# Antibody mutations against a Patescibacteria transglycosylase SLT domain-containing protein

Target sequence: MSATILVESSGKPRAFNEKSRAAGLMQIRQIALEQVREAYPHERFSNNLFNPDNNIKVGVAYLTYLVEEYEIKNHDALAVSFSSGPIKGKRFSRKPTKNEYVHRIKKMIRLLTN

Starting antibody Fv (heavy chain H:, light chain L:, each numbered sequentially): VH: QVQLVQSGAEVKKPGESVKVSCKASGYSFLYYLIHWVRQAPGQGLEWMGWIDPGDGETQYNEKFKGRVTITADKSTSTAYMELSSLRSEDTAVYYCARLLRFTSYWGQGTTVTVSS VL: DIQMTQSPSSLSASVGDRVTITCKASQNIGEYAAWYQQKPGKAPKLLISSFGRLQSGVPSRFSGSGSGTDFTLTISSLQPEDFATYFCQQNNIDYSTFGQGTKVEIK

Here is the predicted structure of the unmutated complex.
């Protein structure tokens, strides 16, 4: 979780990527919010992706969604799914390829744990 | 709200082709598979295949492989299913559907009648 | 390929009856079975999704149970609007398979 926050936003709750339109600590895209609201209708997810608690709630729910809906459990495939969508992440879990985002996550994990 | 709106009923002769459209709205079209499922009169549901609208990848039920072509147009958020070399046993209602494990949404169905 | 075998193919019941419909998968599908209701001339409607989750707006008299290969749809007290055909479904992400259907008719 912490490494994902560092890679996505560098720990900045107000971070926004103009190109992908990813927002906040976990760089949540609107598609992730759409998917978790549909999958978990009894949970409350606000539109404010710059609120730290809500951003993390949506991000954790999205990781859960990827496991439950698509059976994506591989760490690298989850990272691809988070950045590029669950269909691409599922395809990655079958045939791993180079991915800049996955490389950055792995590099950050090494820095944080060693 | 998610909607899938299909083209109207078709009457065809054996050996012809039919192309059914499915216009999606109310959700992010490129991020979900679109499935095609048919139902012959008085029969069950038969899965035909899907398309990933994001990159055009398809998967077909082997029964229909060679006769079915599924496509998508990103600019209009529309999926298409074309079935060629029609036979009388292809008479059915054809559905497009967005099928997930926790939710599903279905078009209204398109009746295709194949008769000589 | 995963086959879904549904029983019975039809049944007659009275309003207020408890109705059960079973579905057997040819392979272990965990908890990833779903149940649909279909009325004549209409598209199928999802009632119970994977993990036995009741869909929004579906009455609590509907419930789904089972895991592995054996799954059951139960209607605890049949109502007039419940006379329909019911299908089980598996969806393993690569393809979907439906049971043959169970027609529930008024006695």
């Amino acid at each position: 979780m912490s490494a994902t926050i560092l890679v996505e936003s560098s720990g900045k709750p107000r971070a926004f990527n103009e190109k992908s339109r990813a927002a906040g600590l976990m760089q949540i895209r609107q598609i992730a919010l759409e998917q978790v609201r549909e999958a978990y209708p009894h949970e409350r997810f606000s539109n404010n992706l710059f609120n730290p608690d809500n951003n993390i709630k949506v991000g954790v729910a999205y990781l859960t969604y990827l496991v439950e809906e698509y059976e994506i459990k591989n760490h690298d495939a989850l990272a691809v799914s988070f950045s590029s969508g669950p269909i691409k992440g599922k395809r990655f879990s079958r045939k791993p390829t180079k991915n800049e985002y996955v490389h950055r996550i792995k590099k950050m994990i090494r820095l944080l744990t060693n | 709200q998610v909607q899938l709106v299909q083209s109207g009923a078709e009457v065809k002769k054996p050996g012809e082709s039919v192309k059914v459209s499915c216009k999606a709205s109310g959700y992010s079209f490129l991020y979900y598979l679109i499935h095609w499922v048919r139902q012959a009169p008085g029969q069950g549901l038969e899965w035909m295949g899907w398309i990933d609208p994001g990159d055009g990848e398809t998967q077909y039920n082997e029964k229909f492989k060679g006769r079915v072509t599924i496509t998508a147009d990103k600019s209009t958020s529309t999926a298409y299913m074309e079935l060629s070399s029609l036979r009388s046993e292809d008479t059915a209602v054809y559905y497009c559907a967005r099928l997930l494990r926790f939710t599903s949404y279905w078009g209204q169905g398109t009746t295709v009648t194949v008769s000589s | 390929d995963i086959q879904m075998t549904q029983s019975p193919s039809s049944l007659s019941a009275s309003v207020g009856d408890r109705v059960t419909i079973t579905c057997k998968a040819s392979q272990n599908i965990g908890e990833y079975a779903a149940w649909y209701q279909q009325k004549p001339g209409k598209a199928p409607k999802l009632l119970i999704s994977s993990f036995g989750r009741l869909q929004s707006g579906v009455p609590s008299r509907f419930s789904g149970s089972g895991s592995g290969t054996d799954f059951t749809l139960t209607i605890s007290s049949l109502q007039p609007e419940d006379f329909a055909t019911y299908f089980c479904q598996q969806n393993n992400i690569d393809y979907s398979t439906f049971g043959q259907g169970t027609k529930v008719e008024i006695k």

All structures and binding outcomes here are computed predictions, untested by experiment.

## L: E to S at position 31

Q: L:E31, in CDR-L1, makes no lasting target contact. Does serine here impair predicted binding?

A: No, it stays about the same. Serine makes no lasting contact either, though L:Y32 gains a hydrogen bond to the backbone of target E68. The starting design remains the current lead.

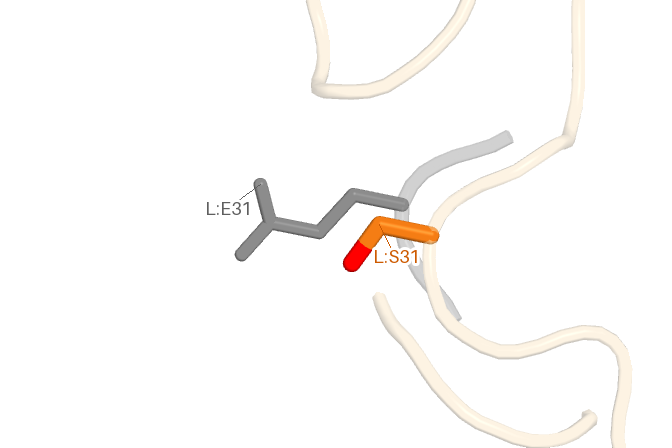
E to S at L:31, with no target residue near enough to draw; close-ups show old side chains gray, new ones orange and target residues blue. Throughout, dashed lines are the polar contacts of just the one model drawn; the text goes by what most predictions agree on, which may be fewer bonds.

## H: Y to K at position 31 and L to I at position 33

Q: In CDR-H1, H:Y31 rests against target I31, and H:L33 against target I87. Is this candidate worth pursuing?

A: No, it is predicted to bind far worse, with no reliable placement on the target. Adding charge or changing branching beside these isoleucines may spoil the fit, but neither mutation is tested alone.

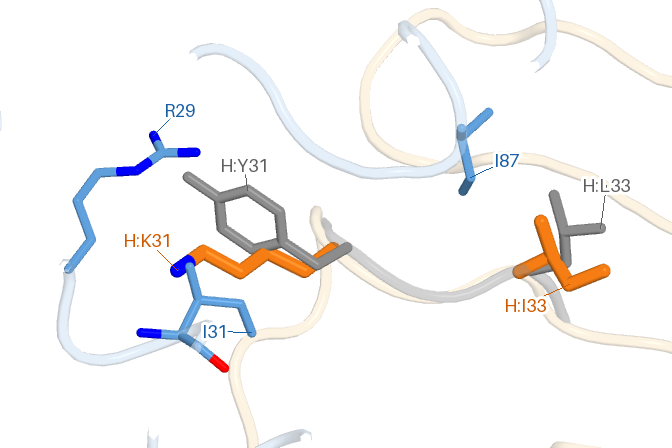
Y to K at H:31 and L to I at H:33, overlaid on the earlier pose near target R29, I31 and I87.

## H: L to S at position 100

Q: H:L100, in CDR-H3, lies against target E69. Is predicted binding better with serine, or not?

A: Not better; about the same, so leucine stays. Serine only grazes E69, but H:R101 gains a hydrogen bond to the target E68 backbone and H:F102 reaches target A39 and Y40, perhaps compensating.

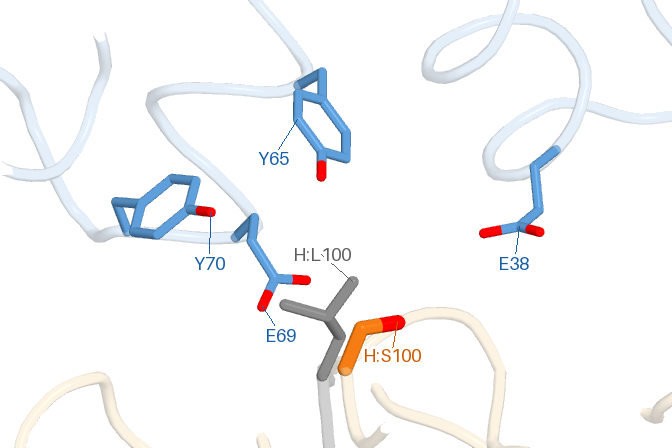
L to S at H:100, with target E38, Y65, E69 and Y70.

## H: Y to N at position 27 and L to F at position 100

Q: H:Y27, in CDR-H1, grazes target E34, while H:L100 meets target E69. Do these mutations impair predicted binding?

A: Yes, severely, and no dependable pose emerges. Asparagine may undermine CDR-H1's shape, or phenylalanine may crowd the interface; the pairing leaves this unresolved.

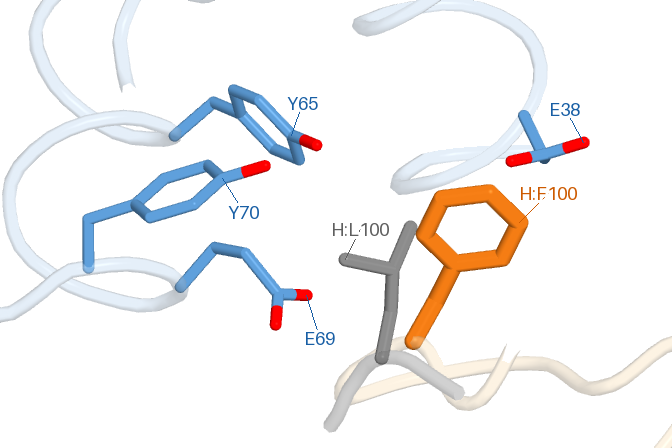
L to F at H:100, overlaid on the earlier pose near target E38, Y65, E69 and Y70.

## H: D to W at position 52

Q: H:D52, in CDR-H2, touches target I87 and forms a salt bridge with target R91. Is the tryptophan candidate worth pursuing?

A: Yes, it is predicted to bind better and becomes the current lead. The ring covers target I87 and K88, and L:Y32 gains a hydrogen bond to the target E68 backbone. Broader nonpolar contact probably outweighs the lost bridge, since H:D55 and H:E57 can still pair with R91.

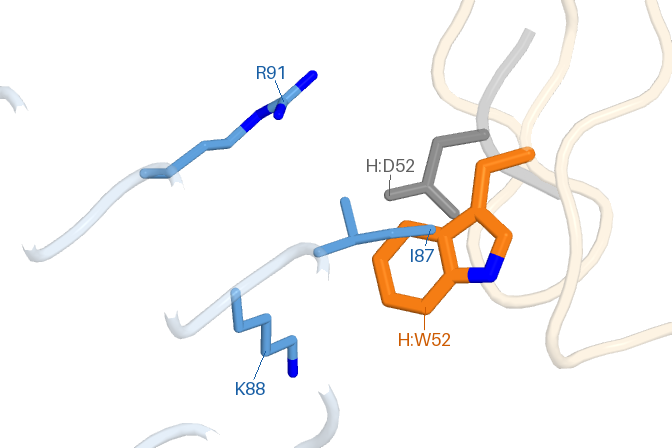
D to W at H:52, with target I87, K88 and R91.

## H: Y to F at position 27 and Y to W at position 105

Q: H:Y27 brushes target E34, and H:Y105, in CDR-H3, brushes target E38. Is predicted binding better after these mutations, or not?

A: Better, yes, and both enter the current lead. H:F27 remains marginal, while H:W105 hydrogen-bonds to E38, presumably through its ring NH. That bond may help, but neither mutation can be credited separately.

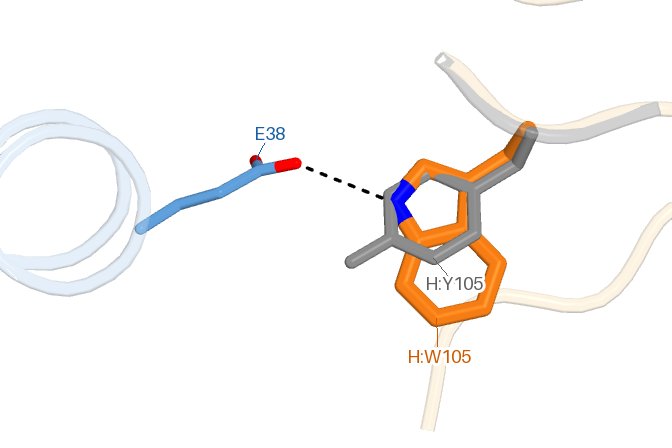
Y to W at H:105, with target E38.

## H: Y to H at position 31 and L to P at position 33

Q: H:Y31 and H:L33 meet target I31 and I87, respectively. Do histidine and proline impair predicted binding?

A: Yes, greatly, so the current lead stands. Histidine keeps the I31 contact, but proline holds nothing steadily. H:W52 trades target K88 and R91 for Y70 and P86, and H:T103 loses its hydrogen bond to target E38, suggesting a shifted interface.

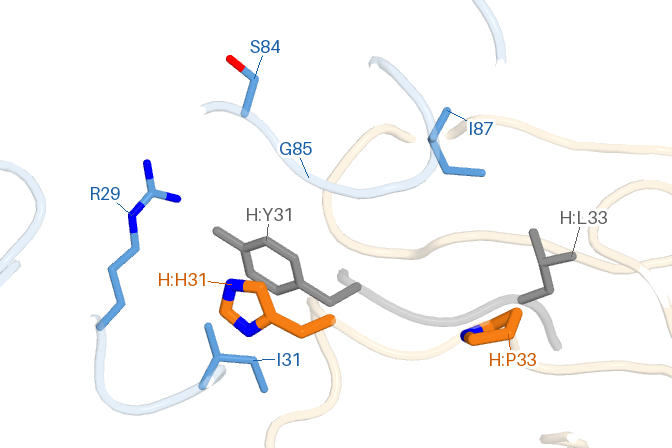
Y to H at H:31 and L to P at H:33, with target R29, I31, S84, G85 and I87.

## H: L to P at position 33

Q: Here only H:L33, which sits against target I87, changes. Is this candidate worth pursuing?

A: No, predicted binding is far worse, without a trustworthy pose. Proline alone is therefore enough to do the damage, probably by shortening the nonpolar reach and constraining the backbone.

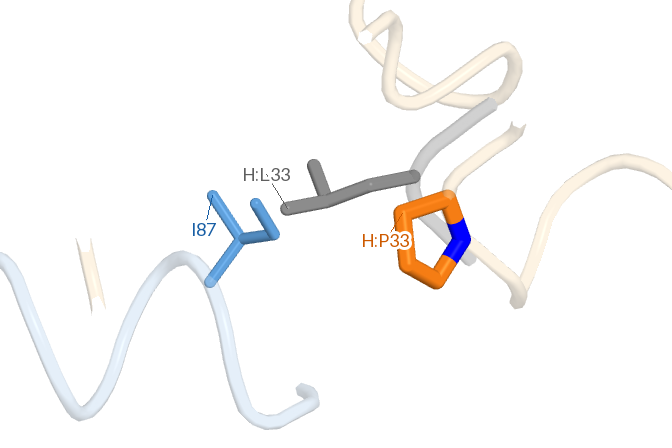
L to P at H:33, overlaid on the earlier pose near target I87.

## H: D to Y at position 55

Q: H:D55, in CDR-H2, forms a salt bridge with target R91. Is predicted binding better with tyrosine, or not?

A: Not better. It is worse, and aspartate stays. Tyrosine lies against target K88 and hydrogen-bonds to it, which apparently cannot replace the charge pairing.

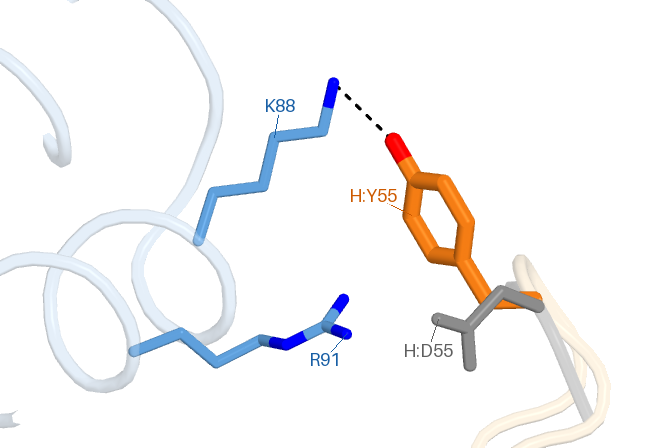
D to Y at H:55, with target K88 and R91.

## H: F to L at position 102

Q: H:F102, in CDR-H3, leans on target E68 and E69. Does leucine impair predicted binding?

A: No, it improves it, giving a new current lead. Leucine nestles against target Y40, Y65 and E69, and its backbone hydrogen-bonds to E69, although H:E57 loses some packing with target R91. The smaller, flexible side chain probably fits between the tyrosines better.

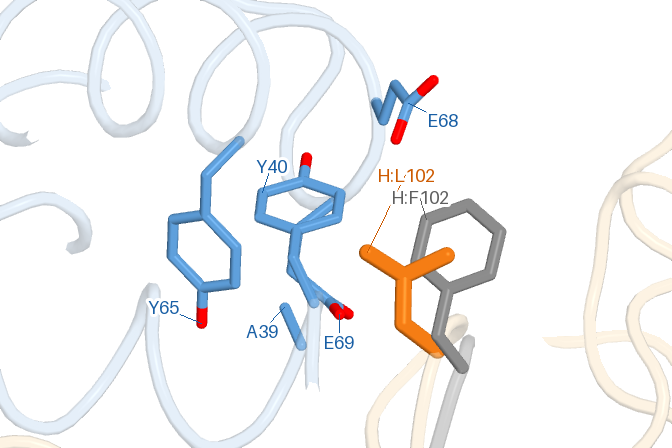
F to L at H:102, with target A39, Y40, Y65, E68 and E69.

## H: E to Y at position 57

Q: H:E57, in CDR-H2, makes a salt bridge to target R91. Is the tyrosine candidate worth pursuing?

A: No, it is predicted to bind far worse. Tyrosine scarcely reaches R91, H:W52 loses target K88 and R91, and the bridge from L:D94 to target R94 disappears. The glutamate seems to anchor this basic helix.

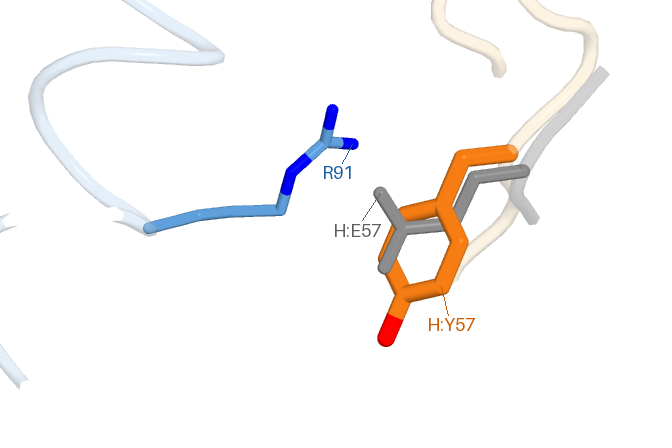
E to Y at H:57, with target R91.

## H: L to I at position 102

Q: H:L102 contacts target Y40, Y65 and E69. Is predicted binding better with isoleucine, or not?

A: No, it is worse, so leucine stays. Isoleucine keeps Y65 and the backbone bond to E69, but meets target A39 instead of Y40, and H:T103 loses its bond to target E38. With size unchanged, branching next to the backbone is the likely problem.

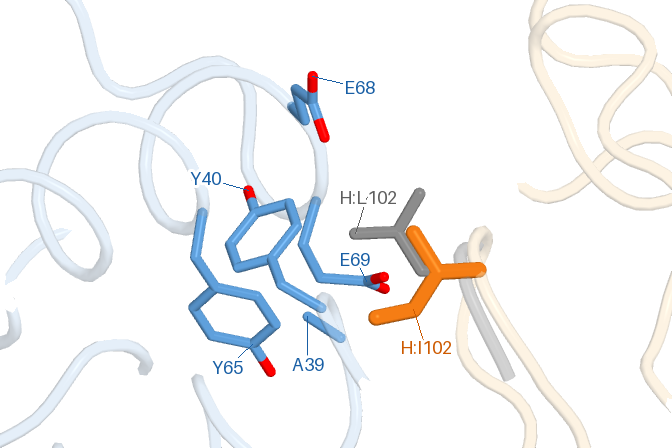
L to I at H:102, with target A39, Y40, Y65, E68 and E69.

## H: S to V at position 28

Q: H:S28, in CDR-H1, hydrogen-bonds to target E34 through both side chain and backbone. Does valine impair predicted binding?

A: Yes, and serine is retained. Valine, lacking a hydroxyl, settles against target I31 instead. H:Y32 switches its hydrogen bond from target E34 to Q35, while the links from H:T103 to target E38 and L:D94 to target R94 break. Serine probably helps hold this polar network in place.

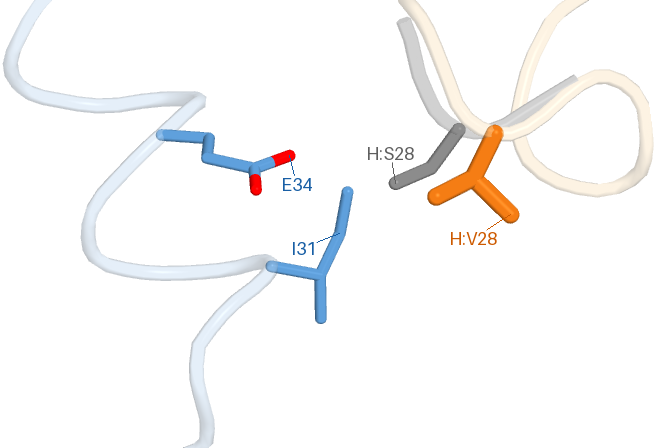
S to V at H:28, with target I31 and E34.

## H: Y to L at position 31 and W to T at position 105

Q: H:Y31 rests on target I31, and H:W105 only skims target E38 in the current lead. Is this candidate worth pursuing?

A: No, predicted binding is far worse. Leucine moves to target E34 and Q35, and threonine makes no stable contact. L:Y32 gains a hydrogen bond to target E71, but H:Y32 and H:T103 lose theirs to target E34 and E38. Losing either ring could be responsible.

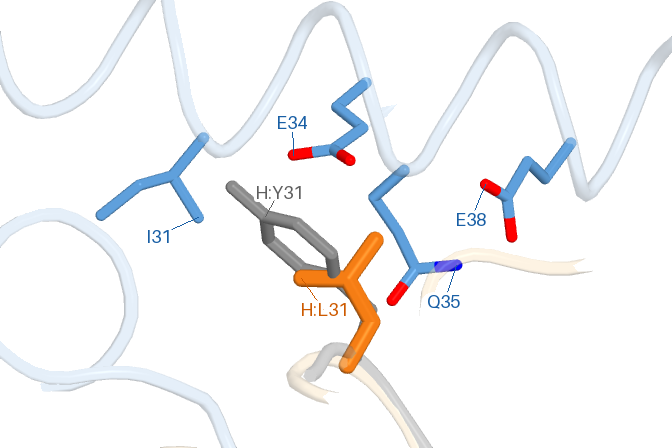
Y to L at H:31, with the old binder overlaid on the new pose near target I31, E34, Q35 and E38.

## H: R to Y at position 98 and L to V at position 102

Q: In CDR-H3, H:R98 forms a salt bridge with target E38, and H:L102 meets target Y40, Y65 and E69. Is predicted binding better after these mutations, or not?

A: It is far worse, with no credible pose, and the current lead stands. Tyrosine removes a positive charge, while valine is shorter than leucine and branches like isoleucine. Either or both could matter.

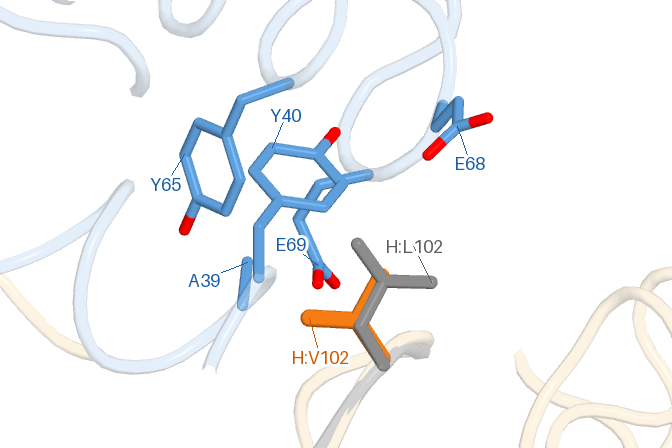
L to V at H:102, overlaid on the earlier pose near target A39, Y40, Y65, E68 and E69.

## The best design and what the target wants

The best design carries four heavy-chain mutations: Y to F at position 27, D to W at position 52, F to L at position 102 and Y to W at position 105. It is predicted to bind far better than the start, with a confidently modelled interface.

Its sequence: VH: QVQLVQSGAEVKKPGESVKVSCKASGFSFLYYLIHWVRQAPGQGLEWMGWIWPGDGETQYNEKFKGRVTITADKSTSTAYMELSSLRSEDTAVYYCARLLRLTSWWGQGTTVTVSS VL: DIQMTQSPSSLSASVGDRVTITCKASQNIGEYAAWYQQKPGKAPKLLISSFGRLQSGVPSRFSGSGSGTDFTLTISSLQPEDFATYFCQQNNIDYSTFGQGTKVEIK

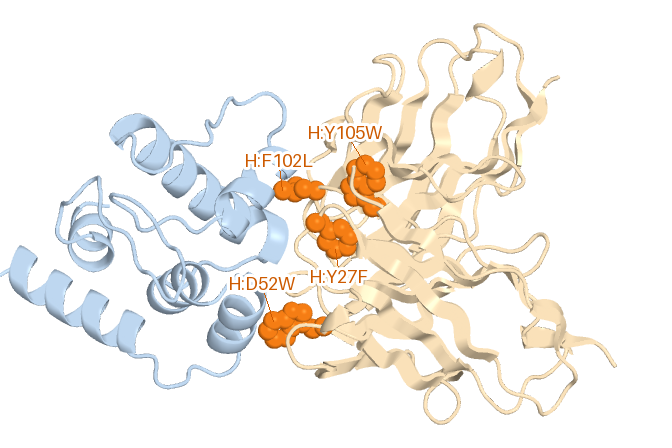
The final complex, with the target pale blue, the binder pale orange and side chains that differ from the start as orange spheres.

Around target I87, K88 and R91, the predictions favor leucine at H:33 and tryptophan at H:52, with acids at H:55 and H:57 facing R91. L:D94 pairs with nearby target R94.

Target E34 and E38 favor polar partners: H:S28 and H:Y32 for the former, H:R98 and H:T103 for the latter. H:R101 bridges to target E71, and L:R53 to target E68, though neither is varied here. Between target Y40 and Y65, leucine at H:102 is preferred to phenylalanine or isoleucine. Aromatics at H:27, H:31 and H:105 look worth keeping, but that evidence comes only from paired mutations.

Serine is tolerated at L:31 and H:100 without predicted gain. The predictions argue against proline at H:33, tyrosine at H:55 or H:57, and valine at H:28.